A phenylalanine stands out on one helix of this bacterial PIN domain-containing protein, a greasy ring in a neighbourhood of glutamates, aspartates and glutamines. A nanobody was modelled against this surface and altered in a series of trials, each applied to the running best. All structures and binding outcomes here are predictions, with no experimental measurement behind them.

The target: MSIRVVFDTNILIATVLSQRGSPYQCLRLAHLGQIQSVTCQEILDEFREKLQFKFRYSLEKVESEVEMIANCSELAIISNTLNVIITDPDDNMVLECAVIGHANYIVTGDKKHLLPLNNYQGIEIVNATDFLSLIAQK

The starting nanobody: QVQLVESGGGLVQPGGSLRLSCVDSRSLISKWTKNWYRQAPGKERELVAALLRKGETEYADSVKGRFTISRDNAKNTVYLQMRDLKPEDTAVYYCNLYLYIPGGGSPWGQGTQVTVSS

In silico complex, binder last:
Amino acid sequence: MSIRVVFDTNILIATVLSQRGSPYQCLRLAHLGQIQSVTCQEILDEFREKLQFKFRYSLEKVESEVEMIANCSELAIISNTLNVIITDPDDNMVLECAVIGHANYIVTGDKKHLLPLNNYQGIEIVNATDFLSLIAQK
Amino acid sequence: QVQLVESGGGLVQPGGSLRLSCVDSRSLISKWTKNWYRQAPGKERELVAALLRKGETEYADSVKGRFTISRDNAKNTVYLQMRDLKPEDTAVYYCNLYLYIPGGGSPWGQGTQVTVSS
Repeated sequence: MSIRVVFDTNILIATVLSQRGSPYQCLRLAHLGQIQSVTCQEILDEFREKLQFKFRYSLEKVESEVEMIANCSELAIISNTLNVIITDPDDNMVLECAVIGHANYIVTGDKKHLLPLNNYQGIEIVNATDFLSLIAQK
Repeated sequence: QVQLVESGGGLVQPGGSLRLSCVDSRSLISKWTKNWYRQAPGKERELVAALLRKGETEYADSVKGRFTISRDNAKNTVYLQMRDLKPEDTAVYYCNLYLYIPGGGSPWGQGTQVTVSS
């Protein structure tokens, strides 16, 4: 049974910006089938937005990157009803995706909202480097 | 089967106005980022305008101040209001949603031709 992981949007962006960091290595495990990525349309919509408008990638590049994520991911359908993080509603969609998708982990660099939760309903919230260390011990 | 259908194009003189419409039979216009793209002969398809999932708008620099994207959720329609049209706006205009559909994409439709010529 594969370990199930939700990557927040900024982790996904980091995989596009560099193939040399821990975020990219986490995603590569999903492409190899060693872990199961879980995502949702809300995360993919935000991912497209940032690639297109923040990083100014071409339509072709943006579509290619979305397809790469989607091809190794299971798509969870969320209702946007979770309100755990009042100060950042976008982080609630990551939590809800993980709950609905039965994730074991959320991988994030968000030191302000997600990482301080540490654990939510049995879902461990870790950064990419720590995730890789945990997976290496298994 | 779900389709995006563009309409409202035509021939217009420089300085003129047109309003393009895009109807989505999937009733998803209200949920996801909505885009207008255009493609001139011999060029790559380029983003013109976006209405983001949270309501913010983005525009290509070449159309800022002249084009406005909007929506009518009851009609499942997104609009592109084009004002002060210029010859370089001549292109086929396409709409799209930021949505990944497993097992099926959002195909590009035929688009709607806008021609700005004196």

Residues are numbered sequentially along each chain, not by an antibody scheme. At the start, the nanobody's CDR1 lay along the target's Gln41, Glu42 and Asp45. CDR2 covered that phenylalanine, Phe53, and reached the target's Asp90, while CDR3 ran from the target's Gln41 toward Arg48 and Ala70.

The first trial, W32I+E58H+Y98F, was predicted to improve binding and became the running best. In CDR1, Ile32 only grazed the target's Gln41 and Asp45, where tryptophan had lain against both and Glu42. In CDR3, Phe98 gave up tyrosine's hydrogen bond to the target's Gln52 but reached Phe53. His58 in CDR2 kept its contact with that ring while removing a negative charge, which may suit so acidic a target.

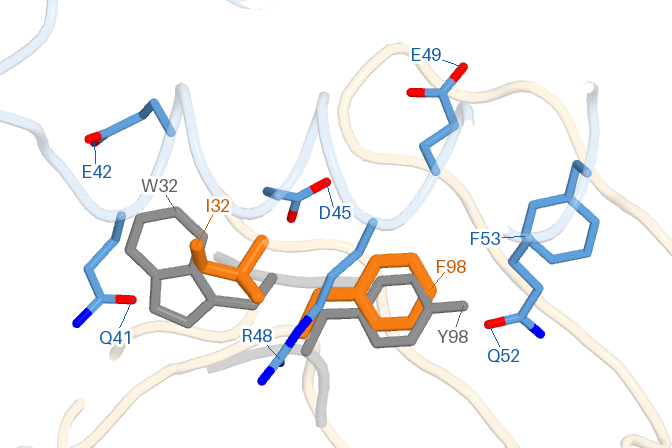
Y98F and W32I near the target's Gln41, Asp45, Gln52 and Phe53, with old side chains gray, new ones orange and target residues blue. These views use one predicted model apiece and draw its polar contacts as dashes; some don't hold up in repeat predictions, and the text doesn't count them.

K31R+L99I was predicted to weaken binding and was dropped. Arg31 in CDR1 found a hydrogen bond to the backbone of the target's Ile78, but Ile99 in CDR3 kept little of leucine's contact with the target's Gln41. The binder's Phe98 also left Phe53. The new bond apparently did not make up for these losses.

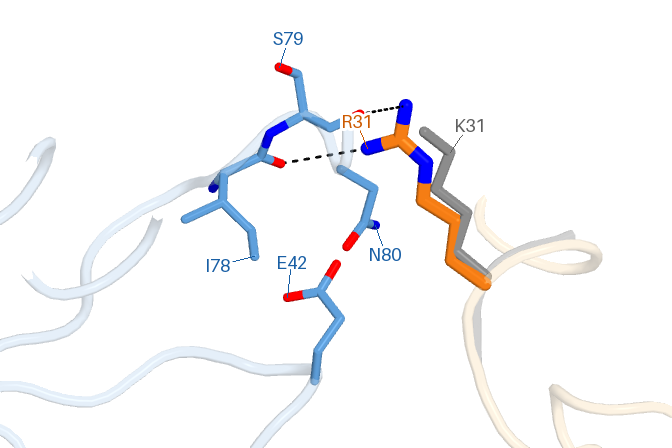
K31R beside the target's Ile78, Ser79 and Asn80.

With I29F+K54H+I101T+G105L, the predicted effect was positive, and all four replacements were carried forward. His54 in CDR2 exchanged lysine's salt bridge to the target's Asp90 for a hydrogen bond. Leu105 gave CDR3 a light touch on the target's Arg48 and Glu63, while positions 29 and 101 had no steady contact before or after. The binder's Leu28, Lys31 and Ile32 gained contacts with Gln41, Asn80 and Glu42 respectively, so a better-seated CDR1 may have contributed.

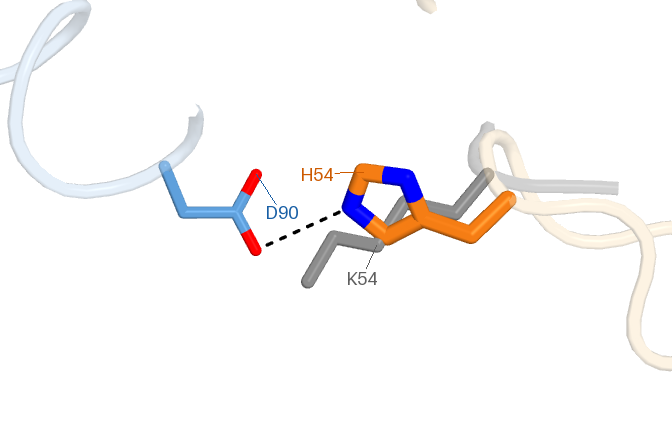
K54H next to the target's Asp90.

L52V+H54G+L99Q+L105Y made the nanobody far less likely to bind, by the model. In CDR2, the shorter Val52 still met the target's Glu49 but no longer reached Phe53, and Gly54 had no side chain to bond with Asp90. Gln99 stayed against the target's Gln41 and Tyr105 leaned on Glu63 and Glu67, which suggests that more of the damage arose in CDR2.

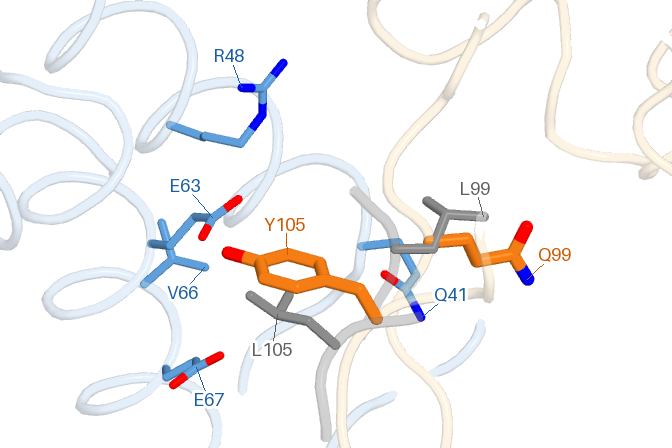
L105Y and L99Q with the target's Gln41, Glu63 and Glu67.

T33N+F98W was predicted to be very damaging. Thr33 in CDR1 had hydrogen-bonded to the target's Asp45 through both backbone and side chain; Asn33, though polar too, merely rested against it. The bulkier Trp98 traded the target's Leu59 for Glu63 and a backbone hydrogen bond to Gln41. CDR1's recently gained contacts disappeared as well.

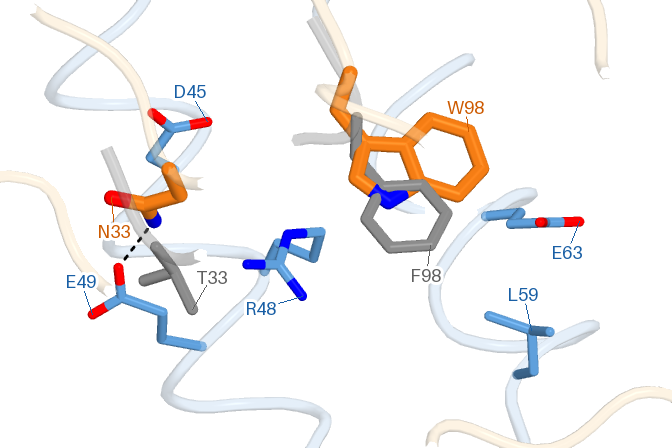
F98W and T33N around the target's Asp45, Arg48, Leu59 and Glu63.

For I32Y+H58E+L99I, the predicted effect was strongly negative. Tyr32 kept isoleucine's contacts and added a hydrogen bond to the target's Glu42, while Glu58 and Ile99 held on to the target's Phe53 and Gln41. Those contacts do not explain the result. The restored negative charge may have hurt, as may the binder's Leu28 and Lys31 losing their hold.

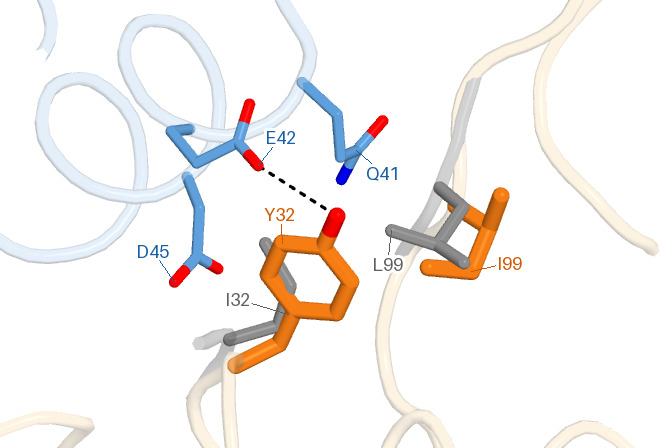
I32Y and L99I by the target's Gln41, Glu42 and Asp45.

F29I+I32F+H58Y+L105G was predicted to impair binding. Phe32 and Tyr58 met the same target residues as their predecessors, and the reversions at 29 and 105 changed little locally. Once again, however, a ring at position 32 coincided with the binder's Leu28 leaving Gln41 and Lys31 leaving Asn80. A large side chain there may unsettle the rest of CDR1.

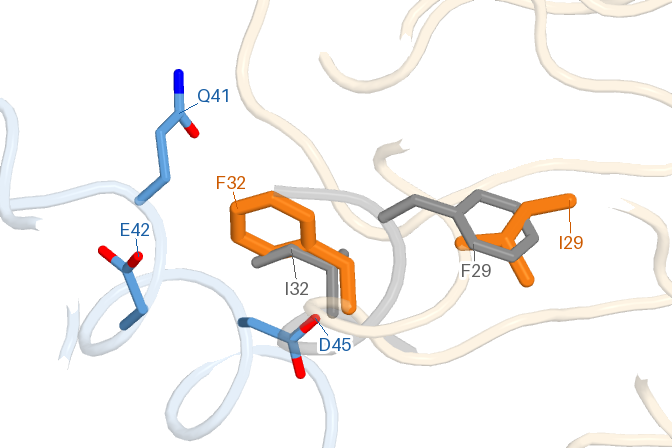
I32F and F29I, shown with the target's Gln41, Glu42 and Asp45.

Binding was predicted to weaken sharply with L52H+H58M. His52 made a hydrogen bond to the target's Glu49 but lost Phe53, while Met58 stayed on the ring. As with valine earlier, a replacement for Leu52 gave up that nonpolar contact, and a polar bond at the surface seems to have been poor compensation.

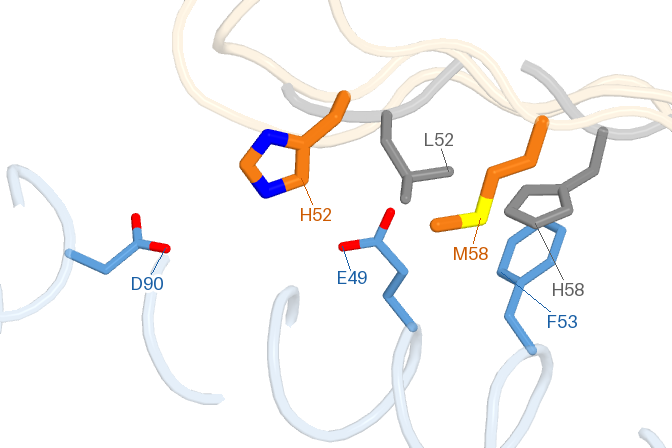
L52H and H58M near the target's Glu49 and Phe53.

L28S+K31L+T33H+L105H left the nanobody much less likely to bind, by the model. No reliable binding position emerged, so there were no new contacts to interpret. The replacements had removed CDR1 side chains that met the target's Gln41, Asn80 and Asp45, including the hydrogen-bonding Thr33.

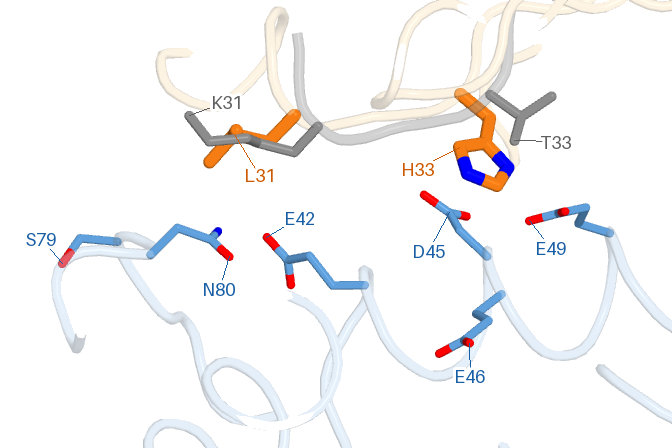
T33H and K31L, with the target's Asp45, Glu49 and Asn80.

L28I+K31Y was predicted to be advantageous and became the running best. Ile28 kept leucine's contact with the target's Gln41 and extended it to Glu42. Tyr31 lay against the target's Asn80 as lysine had, perhaps offering that loop a broader, less flexible surface. In CDR2, His54 also settled more closely against the target's Asp90.

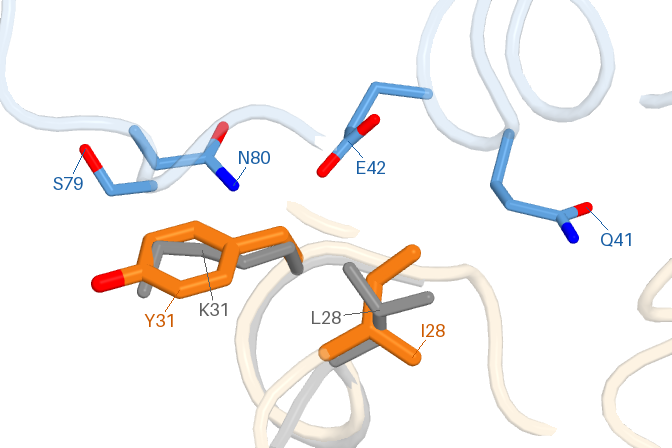
K31Y and L28I beside the target's Gln41, Glu42 and Asn80.

I32Y+L99H+L105F was predicted to impair binding severely. His99 stayed on the target's Gln41 and Phe105 added Val66 to its contact with Glu63, but Tyr32 lost Glu42. The binder's Ile28 came away from both Gln41 and Glu42, fitting the idea that a ring at 32 disturbs its neighbours.

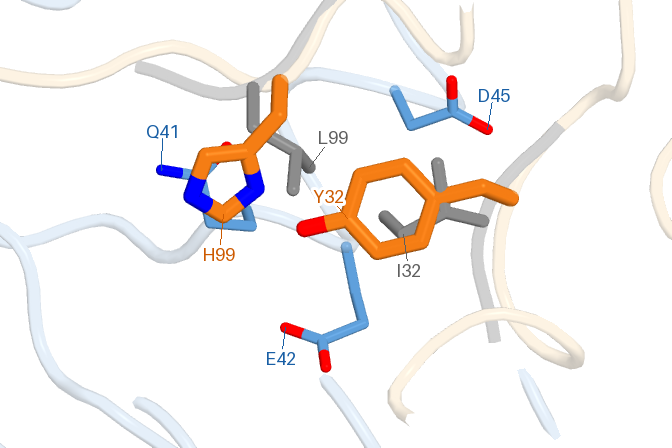
I32Y and L99H against the target's Gln41, Glu42 and Asp45.

A large negative effect was predicted for F98I+L99D. Ile98 kept the target's Arg48 and made a backbone hydrogen bond to Gln41, but fell short of Leu59. Asp99 only brushed Gln41 and brought a carboxylate toward an acidic helix. Several CDR1 contacts with that helix went too, suggesting that the two loops support each other.

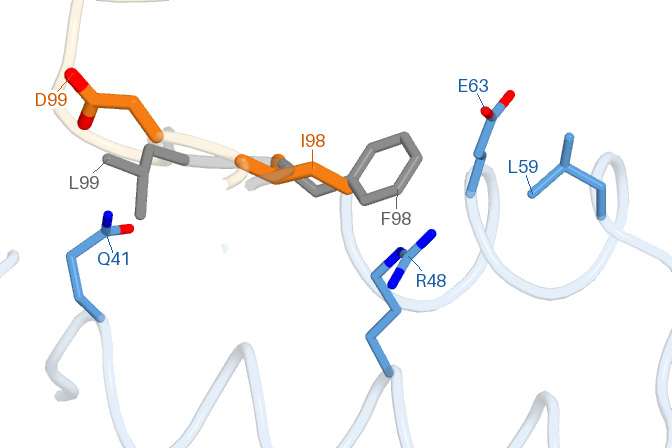
F98I and L99D near the target's Gln41, Arg48 and Leu59.

I28R+Y31R+T33I+L99R was predicted to be highly damaging. Positive charge is a natural partner for an acidic surface, and Arg28 did form a salt bridge with the target's Glu42, while Arg31 stayed on Asn80. But Ile33, with no hydroxyl, lost the hydrogen bonds to the target's Asp45, and Arg99 hardly reached Gln41. Charge pairing apparently could not replace that fit.

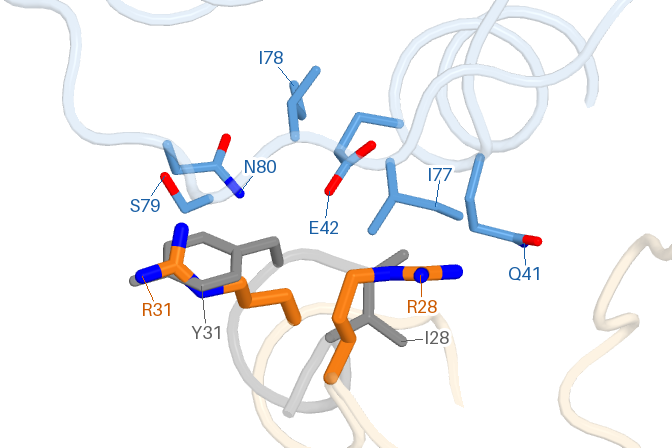
I28R and Y31R with the target's Gln41, Glu42 and Asn80.

The model made binding far less likely after Y31R+L99G+Y100F. Arg31 gained a salt bridge to the target's Glu42 and a hydrogen bond to the Ile78 backbone. In CDR3, however, Gly99 kept only a trace of contact with the target's Gln41. Phe100 retained the backbone hydrogen bond to Gln41 but shifted from Glu67 and Ala70 toward Leu44. The binder's Ile32 also lost Gln41 and Glu42, so looser packing may have outweighed the polar gains.

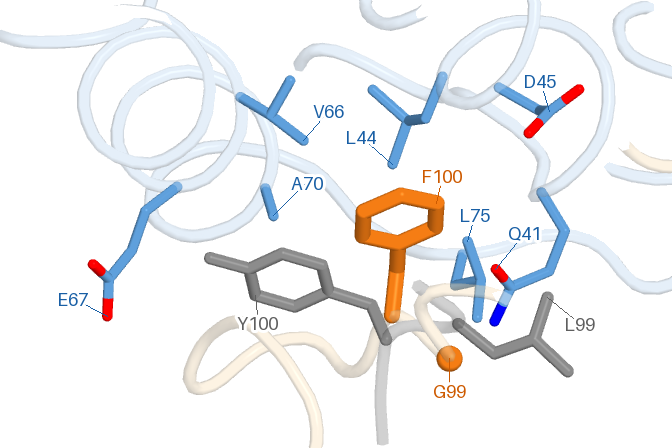
Y100F and L99G among the target's Gln41, Leu44, Glu67 and Ala70.

T33I+R53D was predicted to weaken binding drastically, and the nanobody could not be placed on the target with any certainty. Thr33 had been bonded to the target's Asp45, and Arg53 in CDR2 had formed a salt bridge with Asp90. Removing the hydroxyl and reversing the charge plausibly undid both attachments.

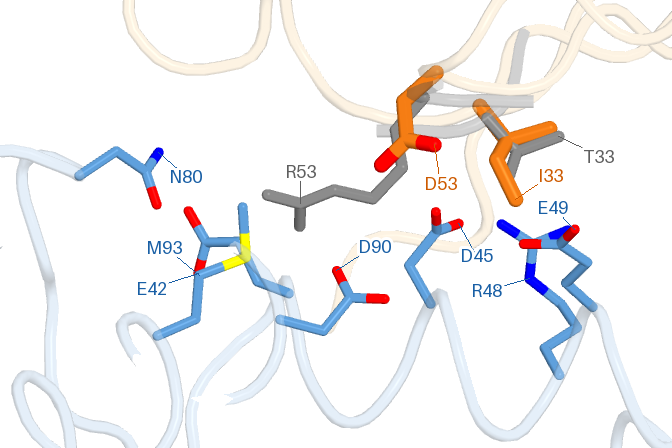
T33I and R53D, shown with the target's Asp45 and Asp90.

The predicted effect of F98S+L99Y was negative. Tyr99 maintained contact with the target's Gln41, and the small Ser98 made a backbone hydrogen bond to Arg48 but could not reach Leu59. The binder's framework residue Tyr37 also lost Leu59, along with its hydrogen bond to Gln52, hinting that Phe98 helped hold this patch together.

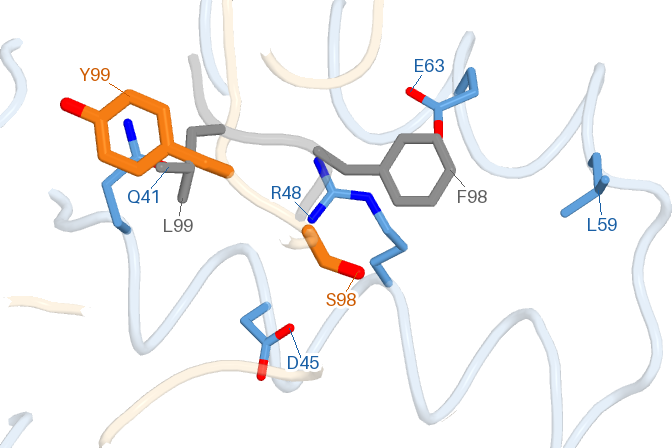
F98S and L99Y by the target's Gln41, Arg48 and Leu59.

I28L+Y31D+F98D+L105A was predicted to impair binding greatly. Asp98 made a backbone hydrogen bond to the target's Arg48, but it lost Leu59 and sat close to Asp45, where like charges would repel. Asp31 stayed against the target's Asn80, while Leu28 and Ala105 made no lasting contact. The nanobody had become more acidic while touching less of the target.

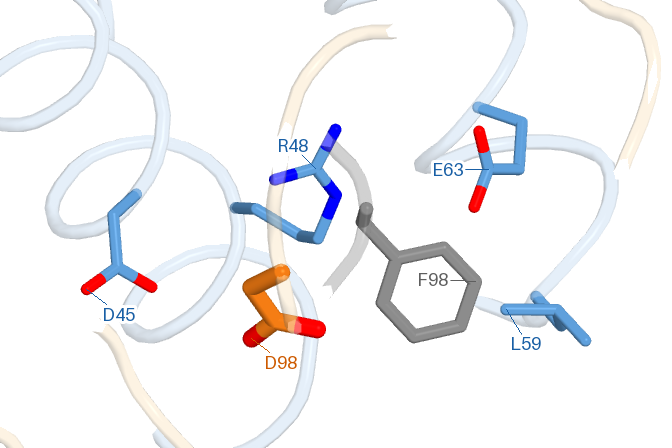
F98D near the target's Asp45, Arg48 and Leu59.

The best design overall came from the tenth trial and carried L28I+I29F+K31Y+W32I+K54H+E58H+Y98F+I101T+G105L. It had a confidently modelled interface and was predicted to be far more likely to bind than the starting nanobody.

Its sequence: QVQLVESGGGLVQPGGSLRLSCVDSRSIFSYITKNWYRQAPGKERELVAALLRHGETHYADSVKGRFTISRDNAKNTVYLQMRDLKPEDTAVYYCNLFLYTPGGLSPWGQGTQVTVSS

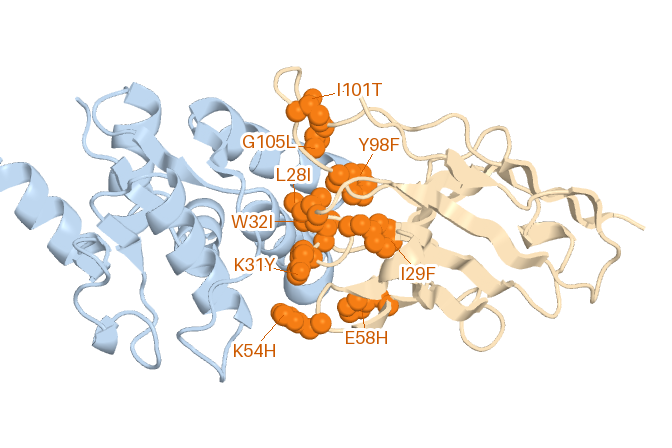
The final complex, with the target pale blue, the binder pale orange and side chains that differ from the start as orange spheres.

Every trial combined replacements, so the preferences at individual positions are inferences. Along the target's Gln41, Glu42 and Asp45, the predictions favored aliphatic side chains at binder positions 28, 32 and 99, with Thr33 hydrogen-bonding to Asp45 and the Tyr100 backbone to Gln41. They favored Leu52 and His58 over the target's Phe53, Phe98 spanning Arg48 and Leu59, and Tyr37 bonding to Gln52. At the edges, they favored Arg53 and His54 as partners for the target's Asp90, Tyr31 against Asn80 and Leu105 against Glu63.

The predictions went against designs that added acidic side chains, put a ring at position 32, or replaced Thr33, Leu52, Phe98 or Leu99. On this target, a new salt bridge or hydrogen bond was repeatedly not enough when the packing around it came loose.